Engineer: The target is a DUF5318 domain-containing protein from an unclassified Corynebacterium: MATFSTPVSHMLQRAQALRGLKAGTRRQEELCDASFLLSTAAQFHGTQAGRTCPVCASDELKEVLWVHGEELGRASNTARTHEEILRMADAGAHFEVHTVEVCPACRWNHILVARSVGPDEKPK
The starting binder is a nanobody, numbered sequentially along the chain: QVQLVESGGGLVQAGASLRLSCAASGSFSSIYRLGYGWYRQAPGKQRELVAAIDAREDGSNYADSVKGRFTISRDRAKNMVYLQMNSLKPEDTAVYYCNFEYRRRGSLRESWGQGTQVTVSS

Here is the predicted structure of the unmutated complex.
Amino acid sequence: MATFSTPVSHMLQRAQALRGLKAGTRRQEELCDASFLLSTAAQFHGTQAGRTCPVCASDELKEVLWVHGEELGRASNTARTHEEILRMADAGAHFEVHTVEVCPACRWNHILVARSVGPDEKPK
Amino acid sequence: QVQLVESGGGLVQAGASLRLSCAASGSFSSIYRLGYGWYRQAPGKQRELVAAIDAREDGSNYADSVKGRFTISRDRAKNMVYLQMNSLKPEDTAVYYCNFEYRRRGSLRESWGQGTQVTVSS
């Protein structure tokens, strides 16, 4: 059975990034840097965020579950469903799962919540 | 400026195959390439993204409605993007558009082709 870490909120970091943009201490191209794969994954497989993009006000803002980890190989840096994540952890992988907001219109993206996930903590 | 021209559309029967081509031309200097997409628009419907390919890494994404039937690919040397469409259905009837996304001096930019008609008869 998969084990998830306690979630880590990134909302304070998100607020700091947006304040930096507003104050001119961060550039838009630094923050609106979603990779093409992340942006298209959000368009094809993301869920509607229910709020506008904090940078460009687009109503296209999406949320995705994005996975990353060396043990994932080719599956690293892909969007996954919760069920797929459970299967990957049950197969023995340890990796990160990020709930990420992504704006396809301007390429804004930010982690909202991060978790580590892996198989049962019993020794192998 | 990057210009895109689509070709390869036509009238075919259900179950047939077509290969669309998108020729990219113009100035590529001083740009950071992001990726290419094929969109389609049927009469009375919104334009939809059906296939996308990353310009810098191997990787492609597809709409569920075409996954397994359509394949997007590139020829980097010729600046060509292709859409192989197999097992065509009447529901695939649309104008197909090629799209290129890039950045110039940090600004997100895109180019669109004029479209090519694909008609699939039952």
Where on the target does it sit?

Analyst: Mostly on helices. The target offers greasy Phe36, Leu37 and Phe44 beside polar Gln28, Glu29, Thr40 and Gln43, with Cys32 in a loop and Arg107 on a strand. In the starting pose, the binder's Leu49, Ala52, Asn61 and Ala63 cover Phe36, Thr40 and Phe44, and Asp54 leans on Leu37. From CDR3, Glu101 forms a salt bridge with Arg107, Arg103 hydrogen-bonds to the backbone of Cys32, and Leu108 rests on Arg107. All the structures here, and every effect on binding, come from a prediction model; none was measured at the bench.

Engineer: First mutant: glycine 35 to threonine in CDR1, isoleucine 53 to valine and aspartate 54 to asparagine in CDR2, and leucine 108 to glycine in CDR3. Is the interaction likely to be reinforced?

Analyst: No, it is likely undermined, by a large predicted margin, so the parent stays. In the parent, Asp54 lies against Leu37 and Leu108 against Arg107, while Gly35 and Ile53 only graze Phe36. The model finds no pose for the mutant that it trusts, so there are no new contacts to read. Glycine 108 has no side chain to cover Arg107, which may contribute, but four mutations came together.

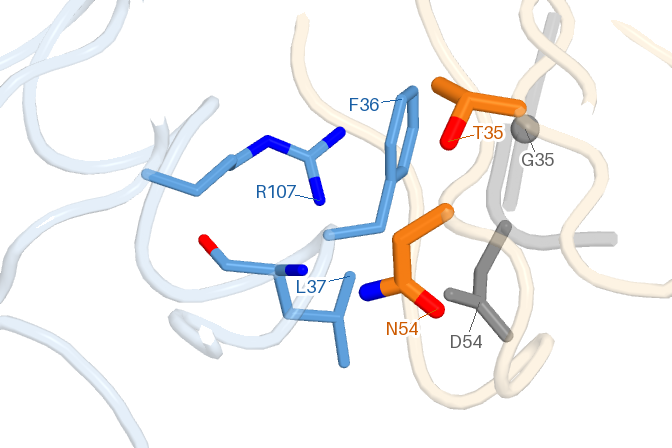
Close-up of glycine 35 to threonine and aspartate 54 to asparagine, laid onto the earlier pose, with the old side chains gray, the new ones orange and the target's Phe36, Leu37 and Arg107 blue. The close-ups each come from a single predicted structure, whose polar contacts are dashed; the text counts only contacts that most of the models share.

Engineer: Next, isoleucine 53 to phenylalanine in CDR2 with arginine 103 to tryptophan in CDR3. Does this pair hurt binding?

Analyst: Yes, the predicted loss is large, and the parent is unchanged. Arg103 gives up its hydrogen bond to the backbone of the target's Cys32, and no reliable pose shows what Trp103 does instead. Swapping a charged, flexible side chain for a bulky aromatic one probably suits this spot poorly, though Phe53 may share the blame.

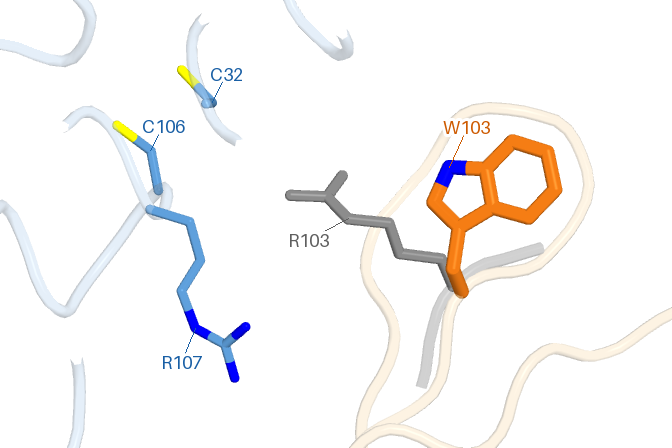
Close-up of arginine 103 to tryptophan, laid onto the earlier pose, with the target's Cys32, Cys106 and Arg107.

Engineer: Tyrosine 36 to phenylalanine in CDR1, plus glutamate 101 to arginine in CDR3. Does that leave binding intact?

Analyst: No, the model expects it to impair binding, and the mutant is dropped. Glu101 was paired with the target's Arg107 and also touched Phe36; Tyr36 only skimmed Phe36. The new pose is too uncertain to interpret, but arginine at 101 would set positive charge against positive charge, a likely part of the problem.

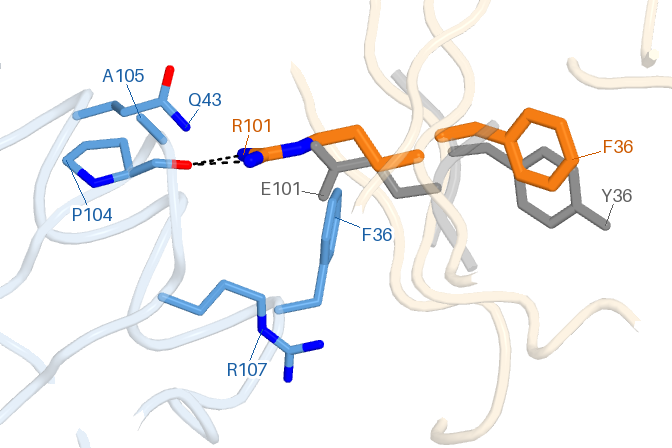
Close-up of glutamate 101 to arginine and tyrosine 36 to phenylalanine, with the target's Phe36, Gln43, Pro104, Ala105 and Arg107.

Engineer: Leucine 34 to isoleucine in CDR1 and leucine 108 to phenylalanine in CDR3. Would that variant bind better or worse than the parent?

Analyst: Worse than the parent, by prediction, so neither mutation is kept. Leu34 makes slight contact with Phe36, and Leu108 covers Arg107. Both replacements are still hydrophobic, and without a dependable pose the contacts do not explain the drop.

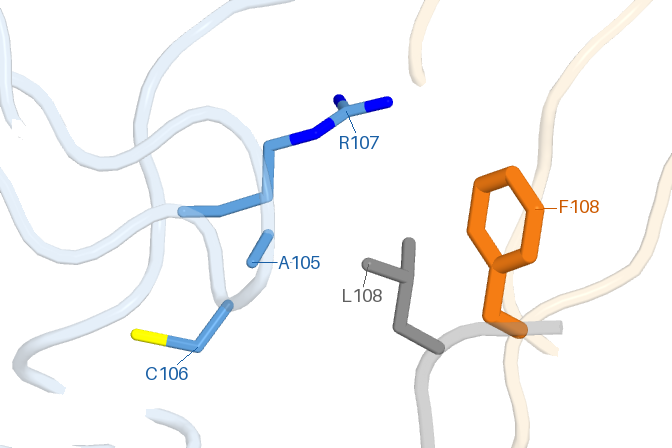
Close-up of leucine 108 to phenylalanine, with the target's Ala105, Cys106 and Arg107.

Engineer: Asparagine 61 to glycine in CDR2, together with arginine 103 to tyrosine in CDR3. Can I order that without worrying about losing binding?

Analyst: No, predicted binding drops sharply, and the parent stands. Asn61 hydrogen-bonds to Thr40 and sits against Phe44, while Arg103 holds the backbone of Cys32. The mutant's pose cannot be trusted. Glycine has no side chain to replace asparagine's contacts, and tyrosine lacks arginine's charge; either could matter.

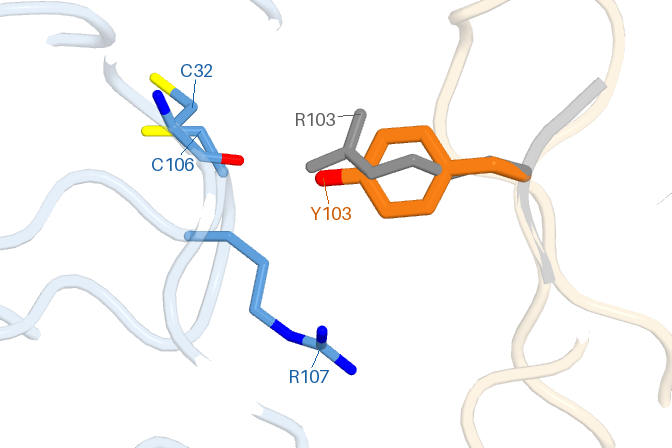
Close-up of arginine 103 to tyrosine, laid onto the earlier pose, with the target's Cys32, Cys106 and Arg107.

Engineer: Aspartate 54 to methionine in CDR2 and arginine 103 to leucine in CDR3. Does this give better affinity than the parent has?

Analyst: No, much poorer predicted affinity, so the parent carries on. Asp54's contact with Leu37 and Arg103's hydrogen bond to Cys32 are both put at risk, and no convincing pose replaces them. Both mutations trade a charged side chain for a greasy one, which may be what this edge of the site tolerates badly.

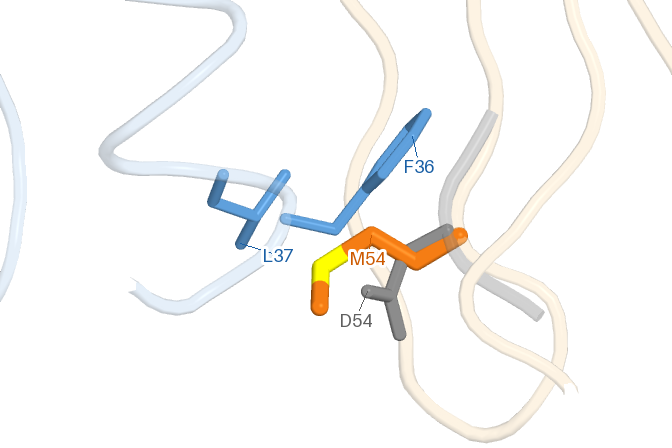
Close-up of aspartate 54 to methionine, laid onto the earlier pose, with the target's Phe36 and Leu37.

Engineer: A single mutation in CDR2: glycine 59 to methionine. Is the interaction likely to be reinforced?

Analyst: Yes, likely reinforced, according to the model, and this mutant becomes the parent. The contacts explain little: Met59 only brushes Leu37, just as Gly59 did. Nearby, Ala52 gains Phe44 while Asn61 loses its hydrogen bond to Thr40. A larger hydrophobic side chain near Leu37 is plausible chemistry, but that is an inference.

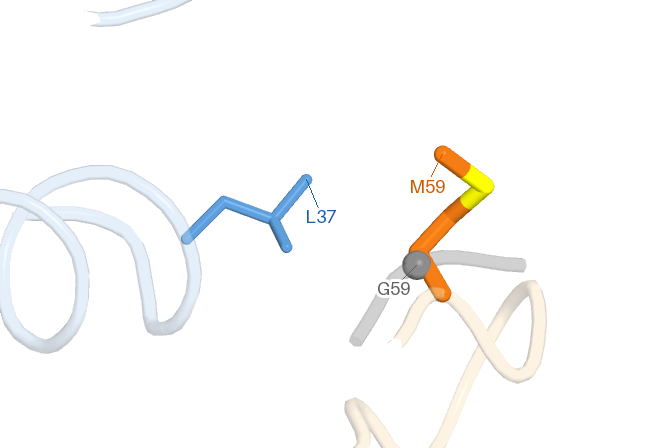
Close-up of glycine 59 to methionine, with the target's Leu37.

Engineer: Glycine 106 to arginine in CDR3, on its own. Does it hurt binding?

Analyst: No, predicted binding is essentially unchanged, so the parent is kept as it is. Gly106 barely meets Glu29; Arg106 lies against it, but also comes close to the target's Arg27. Attraction to one and repulsion from the other may roughly cancel.

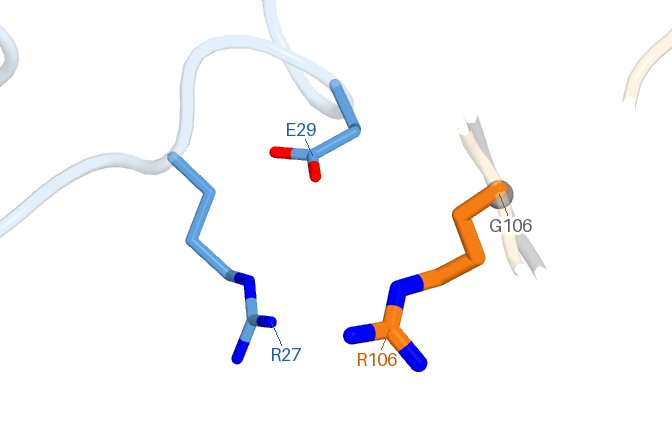
Close-up of glycine 106 to arginine, with the target's Arg27 and Glu29.

Engineer: Leucine 34 to phenylalanine in CDR1, also alone. Does that leave binding intact?

Analyst: No, it badly impairs predicted binding, and the parent remains. Leu34 has only a light contact with Phe36, yet the mutant yields no pose worth trusting. Phenylalanine is bulkier, so a lack of room is one possible reason.

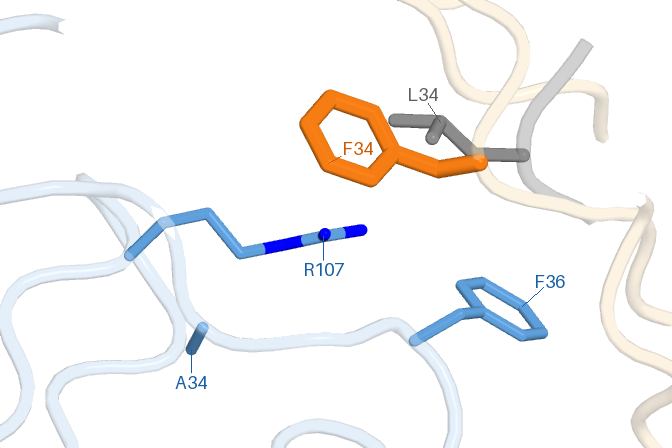
Close-up of leucine 34 to phenylalanine, with the target's Ala34, Phe36 and Arg107.

Engineer: Four together: arginine 33 to glutamine and glycine 35 to valine in CDR1, serine 60 to alanine in CDR2, and serine 107 to proline in CDR3. Better or worse than the parent?

Analyst: Better than the parent, by prediction, and all four carry forward. Val35 now presses on Phe36, which Gly35 barely reached. Ala60 grazes Phe36 and Pro107 grazes Gln28, where the serines had no steady contact; residue 33 has none before or after. Met59 and Asn61 also reach Phe36, and Tyr39 hydrogen-bonds to Gln43, while Ala52 lets go of Thr40 and Phe44. More hydrophobic cover on Phe36 fits the gain, but no single mutation can claim it.

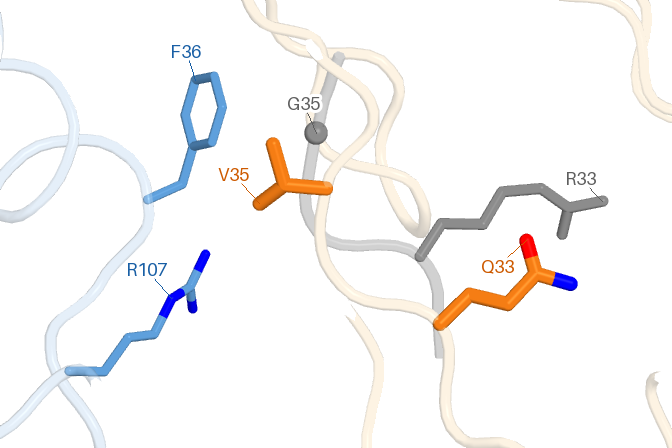
Close-up of glycine 35 to valine and arginine 33 to glutamine, with the target's Phe36 and Arg107.

Engineer: Tyrosine 32 to arginine and valine 35 to glycine in CDR1, methionine 59 to glutamine in CDR2, and arginine 104 to tyrosine in CDR3. Can I order this one safely?

Analyst: No, binding likely drops a long way in the model, and the parent holds. The pose shifts. Gly35 hardly touches Phe36, Gln59 keeps Leu37 but loses Phe36, and Asn61 loses both Phe36 and its hydrogen bond to Thr40. Residues 32 and 104 have no steady contact either way. Less hydrophobic cover on Phe36 is a likely factor.

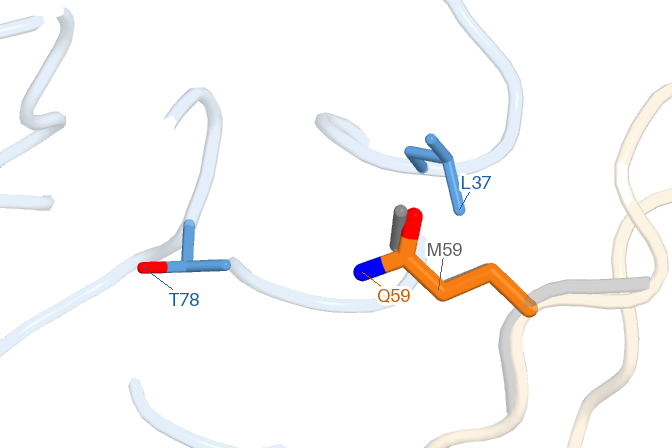
Close-up of methionine 59 to glutamine, with the old binder laid onto the new pose and the target's Leu37 and Thr78.

Engineer: Tyrosine 32 to arginine in CDR1 again, now with glutamate 101 to glutamine in CDR3. Does it give better affinity than the parent has?

Analyst: Yes, better predicted affinity, and both mutations join the parent. Gln101 replaces the salt bridge to Arg107 with a hydrogen bond, and Leu108 now covers Arg107 too. Arg32 touches nothing steadily. Glutamine can evidently still partner Arg107 without a charge, though the pair cannot be separated.

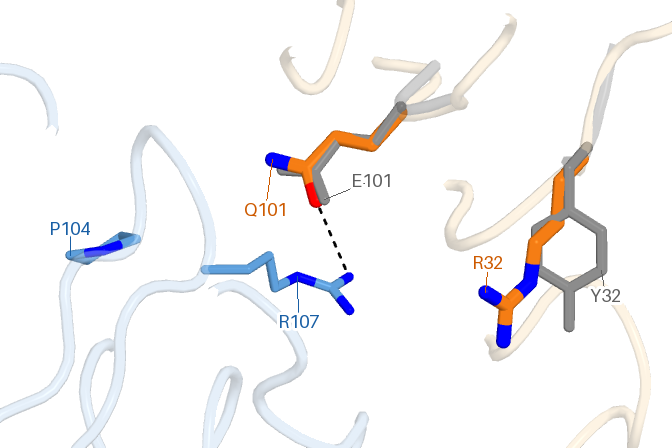
Close-up of glutamate 101 to glutamine and tyrosine 32 to arginine, with the target's Pro104 and Arg107.

Engineer: Serine 30 to threonine and valine 35 to glycine in CDR1, with arginine 56 to glutamate and alanine 60 to serine in CDR2. Is the interaction likely to be reinforced?

Analyst: No, likely undermined, and heavily, so the parent is untouched. The modelled pose shifts again: Gly35 only skims Phe36, Ser60 loses its light touch there, and Met59 and Asn61 leave it altogether. Ala52 and Leu49 pick up Thr40, but that does not appear to compensate. Residues 30 and 56 have no steady contact. Loss of hydrophobic cover is again the likeliest reading.

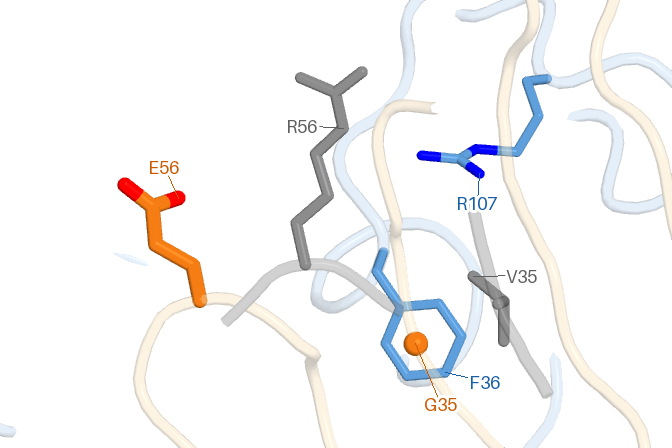
Close-up of valine 35 to glycine and arginine 56 to glutamate, with the target's Phe36 and Arg107.

Engineer: Valine 35 to glycine in CDR1, alanine 60 to serine in CDR2, and glycine 106 to arginine with proline 107 to valine in CDR3. Does this set hurt binding?

Analyst: Yes, it is predicted to hurt binding, and the parent stays. Phe36 loses Val35, Met59 and Asn61, and Val107 drops the contact Pro107 had with Gln28. Arg106 gains Glu29 but again nears Arg27. The thinner cover on Phe36 probably outweighs that gain.

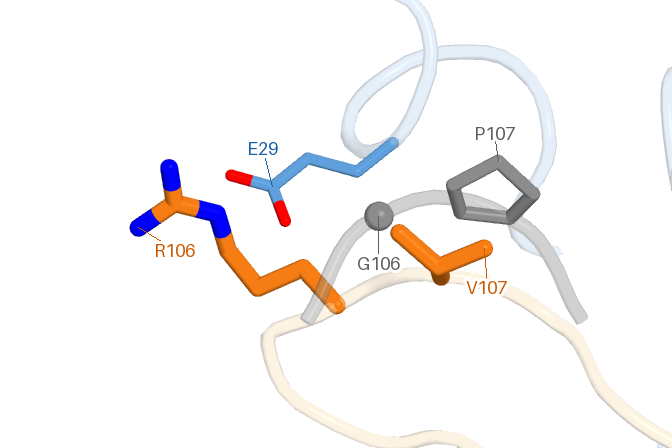
Close-up of glycine 106 to arginine and proline 107 to valine, with the old binder laid onto the new pose and the target's Glu29.

Engineer: Aspartate 54 to leucine in CDR2 and proline 107 to valine in CDR3. Does that leave binding intact?

Analyst: No, predicted binding is greatly impaired, and the parent keeps its place. There, Asp54 lies against Phe36 and Pro107 against Gln28; the mutant has no pose firm enough to compare. Leucine removes the charge at 54, a possible cause, but Val107 came with it.

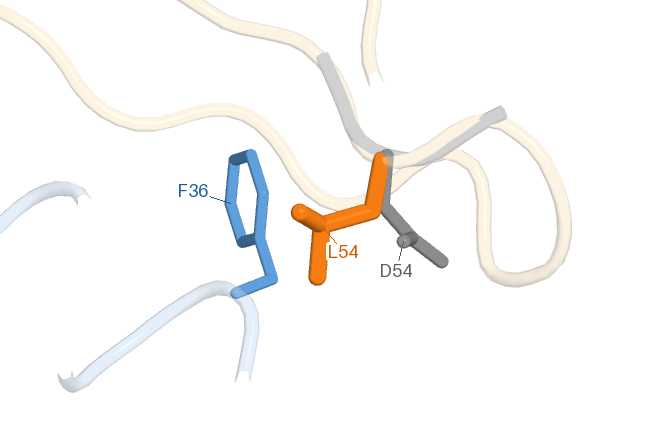
Close-up of aspartate 54 to leucine, laid onto the earlier pose, with the target's Phe36.

Engineer: So which design is best overall?

Analyst: The mutant with arginine 32 and glutamine 101, built on the two earlier gains. It is predicted to bind far better than the start, through an interface modelled with moderate confidence.
Final binder: QVQLVESGGGLVQAGASLRLSCAASGSFSSIRQLVYGWYRQAPGKQRELVAAIDAREDMANYADSVKGRFTISRDRAKNMVYLQMNSLKPEDTAVYYCNFQYRRRGPLRESWGQGTQVTVSS

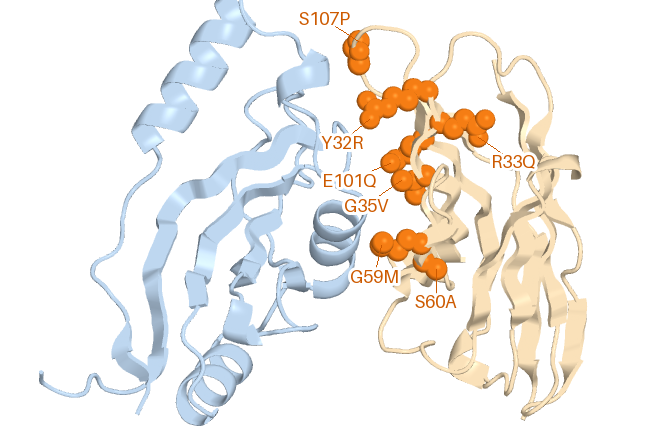
The whole final complex, with the target pale blue, the binder pale orange and the side chains that differ from the start shown as orange spheres.

Engineer: What does this target want from a binder?

Analyst: The predictions favor hydrophobic cover on Phe36 and its neighbors. Methionine at 59 is the one gain a single mutation isolates. Valine at 35 fits the same picture: every set returning it to glycine did worse, though always with other changes. Leucine is best kept at 34, where phenylalanine alone was very costly.

Around that patch, polar partners matter. Keep asparagine at 61 for Thr40, arginine at 103 for the Cys32 backbone, and aspartate at 54; every replacement tried at these three fell in a far weaker set, but never alone. At 101, glutamine or glutamate can partner Arg107, while arginine risks repulsion. Leucine at 108 and proline at 107 also look worth keeping, with the same caution about mixed sets. Arginine at 106 adds nothing by itself.

What to avoid, then, is stripping cover from Phe36, crowding position 34, or putting positive charge against Arg107.